This site on a DUF943 family protein from Enterobacterales poses a problem of mixed chemistry. Its strands display aromatic and aliphatic side chains right beside charged and polar ones, so a binder has to cover greasy surface while leaving the neighbouring hydrogen-bonding groups with partners, whether protein or water.

The target sequence, which may be one domain of the protein, is: MAVDRELNFANVAVKHFPLTDNGKVDWWRDHKQILKEKFSIPVPAKNGDWYISVWNYGDGFKAKPNGDIRIFNADTQDMLCFNNDDGKCIDKDLLMRIEGNRDGSVDIQVGDKTIAIKS

The starting design is an 81-residue minibinder: QDLREFAKGLTVEKVGNNLLRVEVPSQEIAEELESELKKFKPDSLAKAVDSPPGGPGYVYVANPSPSIRRFLERLVEINLQ

This is the structural model for those sequences.
Amino acid sequence: MAVDRELNFANVAVKHFPLTDNGKVDWWRDHKQILKEKFSIPVPAKNGDWYISVWNYGDGFKAKPNGDIRIFNADTQDMLCFNNDDGKCIDKDLLMRIEGNRDGSVDIQVGDKTIAIKS
Amino acid sequence: QDLREFAKGLTVEKVGNNLLRVEVPSQEIAEELESELKKFKPDSLAKAVDSPPGGPGYVYVANPSPSIRRFLERLVEINLQ
């Protein structure tokens, strides 16, 4: 499991992710403690909001595309790049997004569905 | 046009590999920009941040797609003219 965080926005790359919506919700329940303890995510903003995007590891890490970086990364492929020492990127395949709110509620975005849960 | 309204005073900062911060003149414009960016593919996440009245607004764009990057680049170009 690879993790990257920039402010209150985190990205997690995973293998062997559940196929069903219920399995994906259970994945969050099963992993939220280790994500906090081992990877220090989520980190809420002042208003309590936080976001975790869960991506398929897929074919694994590939070399970061070359390019001149000004305002945006020069990127001819739509890739997600981690801040690790190899500068490695994965192809984007979003599996799930978890959104936390100040009241402690959590919304899980799976495909075109939103599933509300209490923490 | 709506694009010119968004472009007015707009700047973009790269916060990291996967996160942009867009500054606009007001919180109202930030919320409108968030709504426009939500029309793009869901791989990108756009969120307007609550900010004090009378000051600038901010939108964070996580995992910006090529189409969102092109859209923001167009707004920056309009603002520079």
């Amino acid at each position: 499991m690879a993790v990257d965080r920039e402010l209150n926005f985190a990205n997690v790359a995973v293998k062997h992710f559940p196929l069903t919506d219920n399995g994906k919700v259970d994945w969050w329940r099963d992993h939220k403690q280790i994500l906090k303890e081992k990877f220090s995510i989520p980190v809420p903003a002042k208003n309590g909001d936080w976001y975790i995007s869960v991506w398929n590891y897929g074919d694994g890490f590939k070399a970061k595309p070359n390019g001149d970086i000004r305002i945006f990364n020069a990127d001819t492929q739509d890739m997600l790049c981690f801040n690790n020492d190899d500068g490695k990127c994965i192809d984007k395949d979003l599996l799930m997004r978890i959104e936390g709110n100040r009241d402690g509620s959590v919304d899980i975005q799976v495909g075109d569905k939103t599933i509300a849960i209490k923490s | 046009q709506d694009l010119r309204e968004f472009a007015k005073g707009l700047t973009v900062e790269k916060v990291g590999n996967n996160l942009l911060r867009v500054e606009v003149p007001s919180q109202e414009i930030a919320e409108e920009l968030e709504s426009e960016l939500k029309k793009f593919k869901p791989d990108s996440l756009a969120k307007a941040v609550d900010s004090p009245p009378g000051g600038p607004g901010y939108v964070y764009v996580a995992n910006p797609s090529p189409s969102i990057r092109r859209f923001l680049e167009r707004l920056v170009e309009i603002n520079l003219q």

All structures and outcomes described here are computed predictions, and none has been checked by experiment.

In the starting model, binder residues L19, L45, K47, Y60 and A62 gather around target F9. Binder N17, N18 and L19 form backbone hydrogen bonds with target E6, as do binder P42 and D43 with target R97, while binder D43 and N63 lie against target W55. Each trial applies a mutation to the working design, meaning the best binder so far, and is judged against it.

Trial 1, N63S, ranks level with the working design. In its binder loop, N63 hydrogen-bonds to target N11, rests on target W55 and makes a backbone hydrogen bond with target K92. The shorter serine gives up the N11 bond and keeps the rest, suggesting that this bond contributes little here. The mutation is not kept.

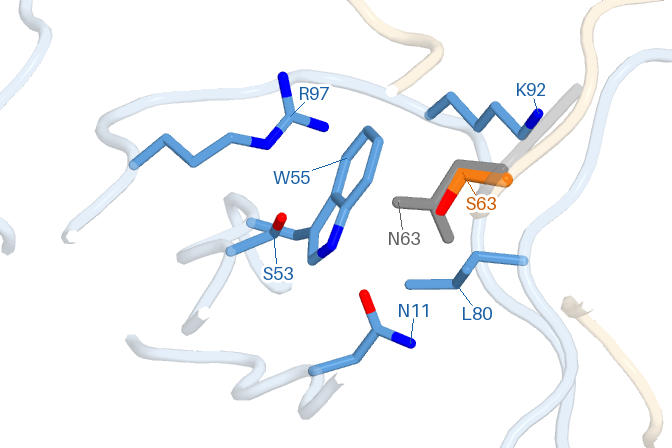
N63S beside target N11, W55 and K92, with the old side chain in gray, the new one in orange and target residues in blue. Here and below, any dashes link polar atoms that lie close in one sampled model; the discussion ignores those that don't recur across predictions.

In trial 2, S65N is predicted to be harmless but no help. The binder's loop serine only grazes target D78 and K92, and asparagine does the same. An amide could hydrogen-bond to either charged group, but no such bond appears, and S65 stays.

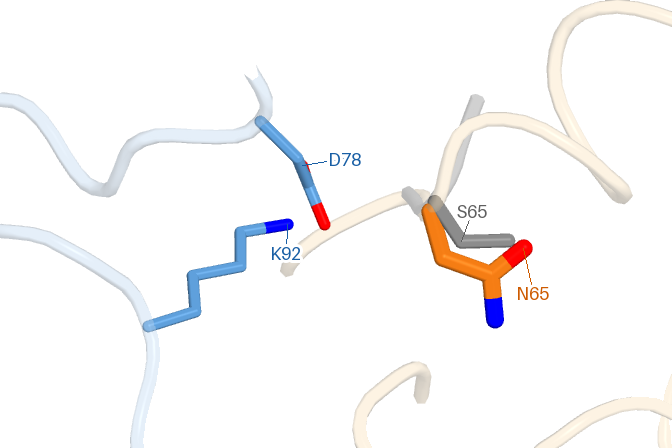
S65N shown with target D78 and K92.

Trial 3 makes N63D, which scores about the same as the working design. Aspartate preserves the contacts with target N11, W55 and K92 and adds a salt bridge to target R97. Elsewhere, binder N17 settles against target C81, while binder R69 comes near the similarly positive target K92. That repulsion, or the cost of stripping water from a carboxylate, may offset the gains. N63 is retained.

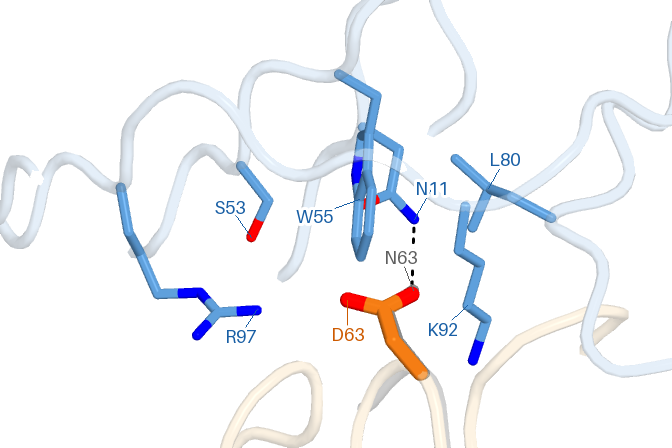
N63D among target N11, W55, K92 and R97.

L19K, in trial 4, scores far below the working design and is discarded. From the binder's second strand, leucine lies against target E6, L7 and F9 and forms a backbone hydrogen bond with E6. With lysine, the binder cannot be placed reliably on the target, so there are no new contacts to interpret. A plausible reason is that a charged amine is poorly tolerated against the nonpolar L7 and F9, even with an acid nearby.

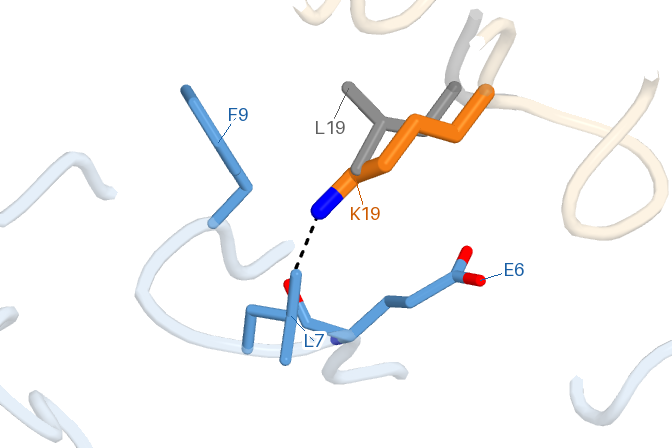
L19K shown with target E6, L7 and F9.

Trial 5, L19F, ranks worse. Phenylalanine still touches target E6 and F9 but loses target L7. The backbone hydrogen bonds from binder positions 17, 18 and 19 to E6 disappear, along with the salt bridge from binder K47 to target E99. New packing by binder K14, V15 and N17, on target I71, E6 and C81 respectively, does not make up the difference. The rigid ring probably displaces this stretch of backbone, implying that shape matters as well as hydrophobicity. L19 stays.

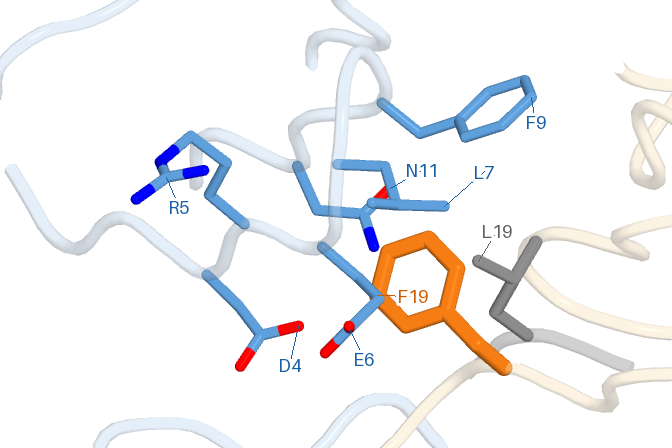
L19F alongside target D4, E6, L7 and F9.

With D50S in trial 6, the ranking hardly moves. The binder's loop aspartate makes only glancing contact with target N47, and serine has no lasting partner. There seems to be little to lose at this edge, and the working design is unchanged.

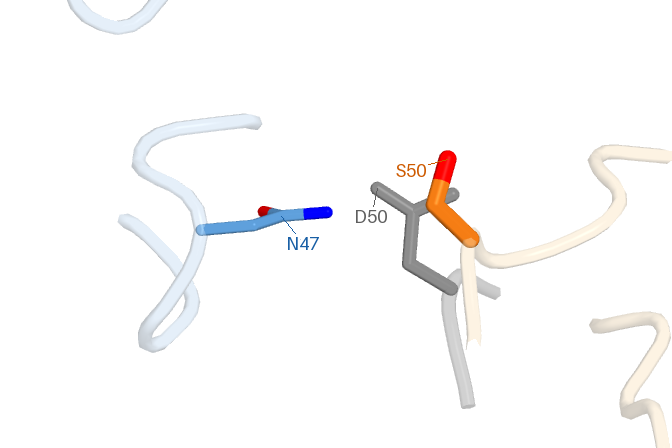
D50S shown with target N47.

Trial 7, Y60S, is predicted to be harmless. Tyrosine on the binder's fourth strand covers target L7 and F9, whereas serine reaches only F9. Binder D50 also gains a hydrogen bond to target N47. Either the ring adds little to a patch already covered by its neighbours, or the new bond compensates. With no advantage to the change, Y60 remains.

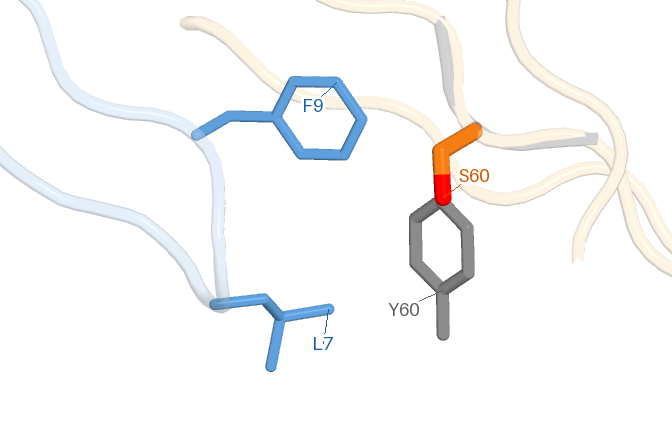
Y60S next to target L7 and F9.

In trial 8, K47F underperforms in silico and is dropped. Lysine on the binder's third strand has a double role: its hydrocarbon stem lies on target F9 and Y51, and its amine pairs with target E99. Phenylalanine touches target F9 and A45 but forfeits Y51 and the salt bridge. Binder D43 also leaves target W55 and the like-charged target D78, while binder R69 approaches target K92. The likely lesson is that a flexible chain with a charged tip suits this boundary between aromatic and acidic surface, though the other shifts may contribute.

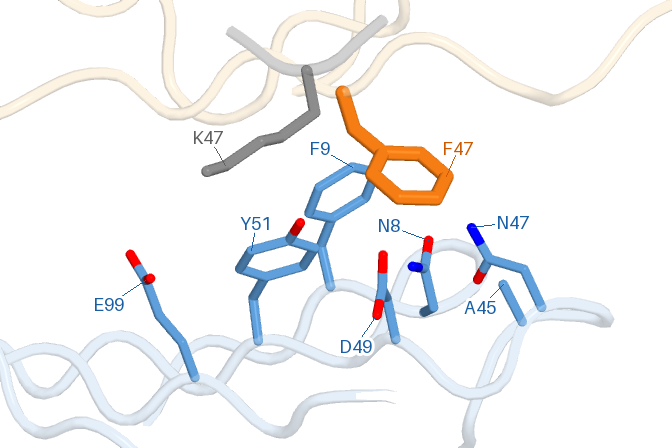
K47F among target F9, A45, Y51 and E99.

Trial 9, L72I, scores on a par with the working design. Leucine in the binder's third helix has no persistent contact with the target, and its isomer merely brushes target F72. So light a touch presumably buries little surface, and the mutation is not adopted.

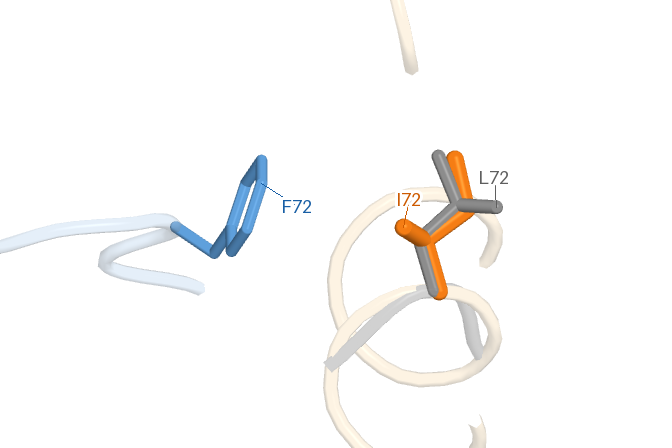
L72I shown with target F72.

L20F is predicted to be harmful in trial 10. Leucine on the binder's second strand just reaches target I71, and phenylalanine holds no stable contact. These contacts do not explain the decline. The larger ring might disturb the binder's own packing, but that is conjecture. L20 is kept.

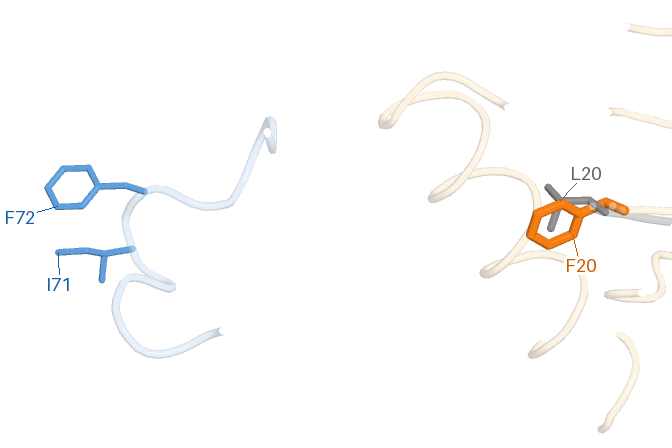
L20F shown with target I71 and F72.

Trial 11 introduces K14M, which ranks neither better nor worse. Lysine on the binder's first strand skims target I69, while methionine finds no regular partner. Binder N17 gains packing on target C81, and binder L20 and R69 on target I71, but binder residues 17 to 19 lose their backbone hydrogen bonds with target E6. Packing may be standing in for those bonds, and their loss evidently need not lower the ranking. K14 stays.

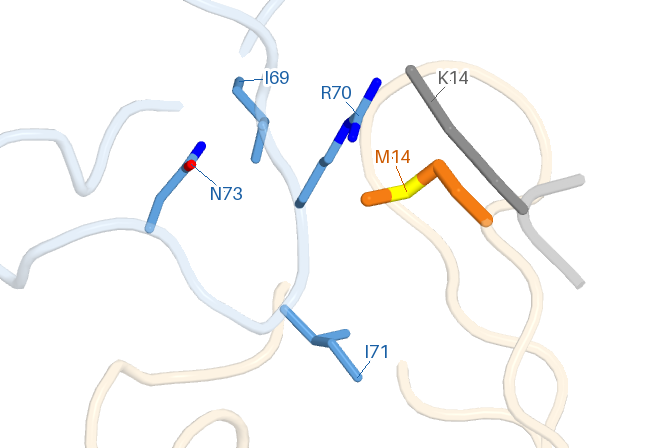
K14M shown with target I69, R70, I71 and N73.

In trial 12, V12I performs much like the working design in silico. Valine on the binder's first strand sits against target I71, and isoleucine, despite its extra carbon, does not sustain the contact. This hydrophobic touch appears dispensable, and the mutation is set aside.

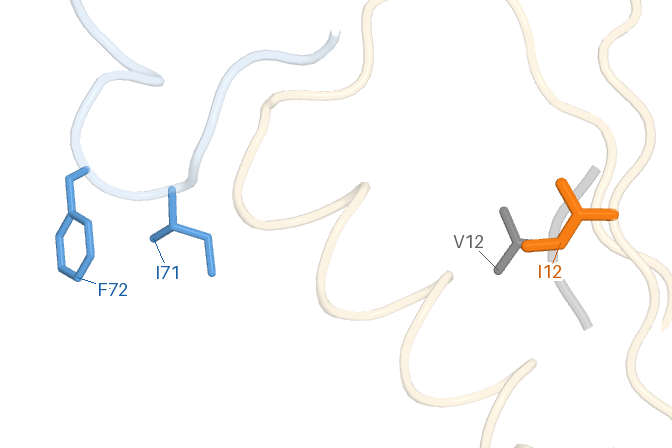
V12I shown with target I71 and F72.

Trial 13, N63Q, leaves the ranking essentially unchanged. The longer amide hydrogen-bonds to target R97 as well as target N11, keeping the packing on target W55 and the backbone bond with target K92. Binder D43, however, comes off W55. The extra bond may be balanced by that loss or by the cost of ordering a more flexible side chain. N63 remains.

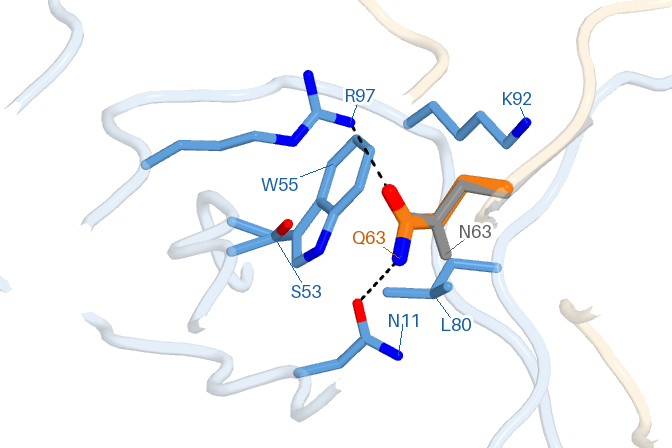
N63Q among target N11, W55, K92 and R97.

E73I, in trial 14, is predicted to be neutral. Glutamate in the binder's third helix leans on target F72. Isoleucine might seem a more natural partner for an aromatic ring, but it makes no consistent contact. The original interaction probably carries little weight, and the working design stands.

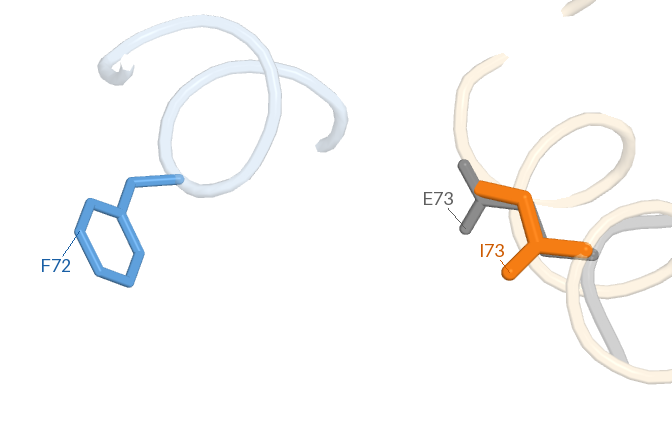
E73I shown with target F72.

Trial 15, P42R, scores above the working design. The binder's loop proline offers only a backbone hydrogen bond with target R97. Arginine keeps it and adds hydrogen bonds to target Q109 and the backbone of target G111, while binder D43 gains packing on target L94. A long side chain ending in hydrogen-bond donors can reach groups that proline cannot, which probably explains the gain, although a freer loop may also help. P42R is carried forward.

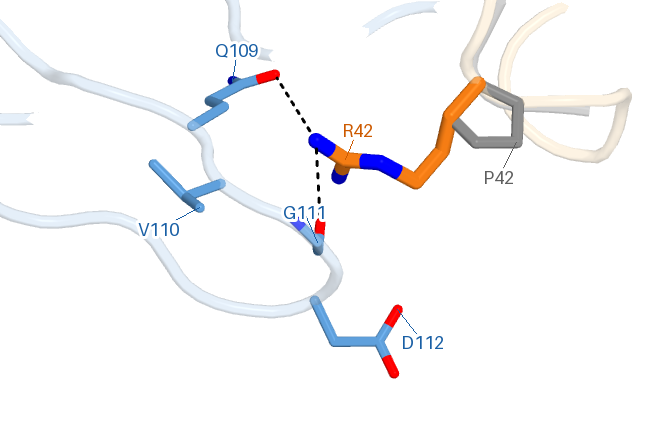
P42R beside target Q109, V110, G111 and D112.

In trial 16, A62Q outperforms in silico the working design that contains R42. Alanine on the binder's fourth strand simply touches target F9. Glutamine maintains that packing and hydrogen-bonds to target N11, target S53 and the backbone of target A10. Its amide can both donate and accept, which seems well matched to the polar groups beside the ring. Elsewhere, binder N17 meets target N84, and binder D43 loses its contact with target L94. A62Q joins the working design.

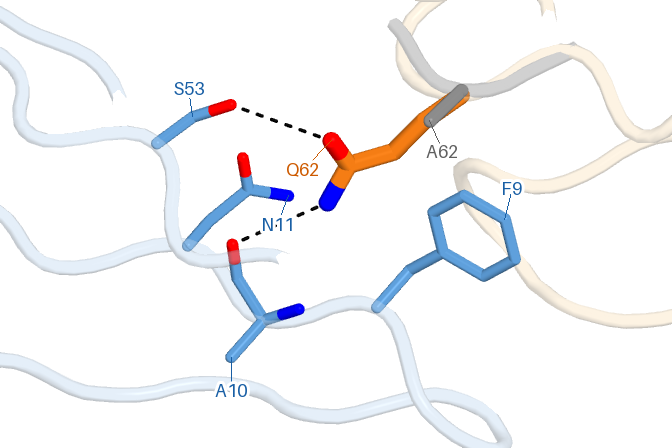
A62Q beside target F9, A10, N11 and S53.

Trial 17, N63P, ranks worse than the working design with P42R+A62Q. Proline lies against target W55 and L80, but the position no longer hydrogen-bonds to target N11 or K92. Binder P64 takes up a backbone bond with K92, while binder Q62 loses its bond to the backbone of target A10. Serine gave up N11 harmlessly, albeit before Q62 was present, so the likelier cause is the backbone: proline has no amide hydrogen and constrains the loop, which may misalign its neighbour. The mutation is rejected.

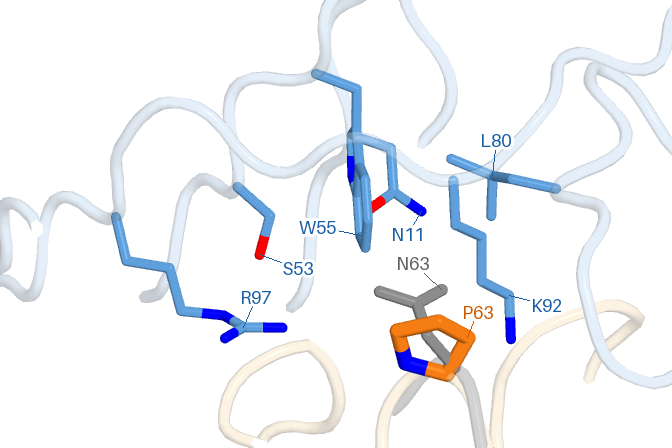
N63P among target N11, W55, L80 and K92.

The best design overall is P42R+A62Q, which ranks better than the start and has a confidently predicted interface: QDLREFAKGLTVEKVGNNLLRVEVPSQEIAEELESELKKFKRDSLAKAVDSPPGGPGYVYVQNPSPSIRRFLERLVEINLQ

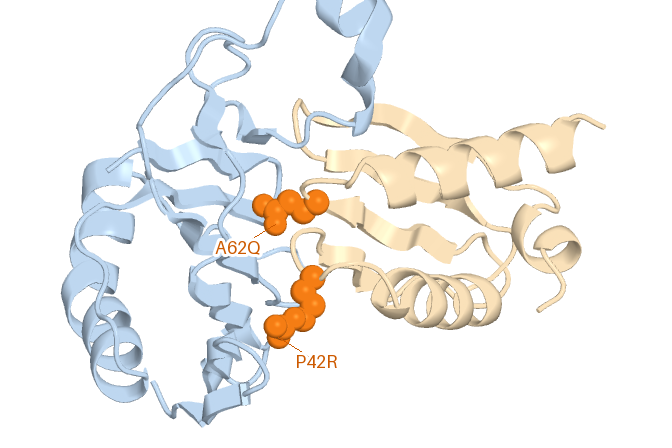
The whole final complex, with the target in pale blue, the binder in pale orange and the P42R+A62Q side chains as orange spheres.

The predictions favor a binder that covers target F9 with well-fitted nonpolar surface and supplies polar partners around it. Binder position 19 does best with leucine against target E6, L7 and F9. Binder position 47 favors lysine, with its stem on target F9 and Y51 and its charge at target E99. Binder L45 also covers this patch, and binder N17, N18 and D43 add backbone hydrogen bonds, though none of these is varied.

The predicted gains come from longer polar side chains that preserve an existing contact and reach further. At binder position 62, glutamine links target F9 to target A10, N11 and S53. At binder position 42, arginine holds target R97 and the backbone of target G111, although its bond to target Q109 is absent from the final model. Binder position 63 accepts asparagine, serine, aspartate or glutamine in the starting background, all of which keep the packing on target W55 and the backbone bond with target K92.

Binder positions 12, 14, 50, 60, 65, 72 and 73 tolerate the mutations tried without benefit. The final model also pairs binder D50 with target R102 and binder R69 with target D75, but no trial isolates these salt bridges. In the binder, the predictions argue most strongly against lysine at 19, and also against phenylalanine at 19, 20 or 47 and proline at 63.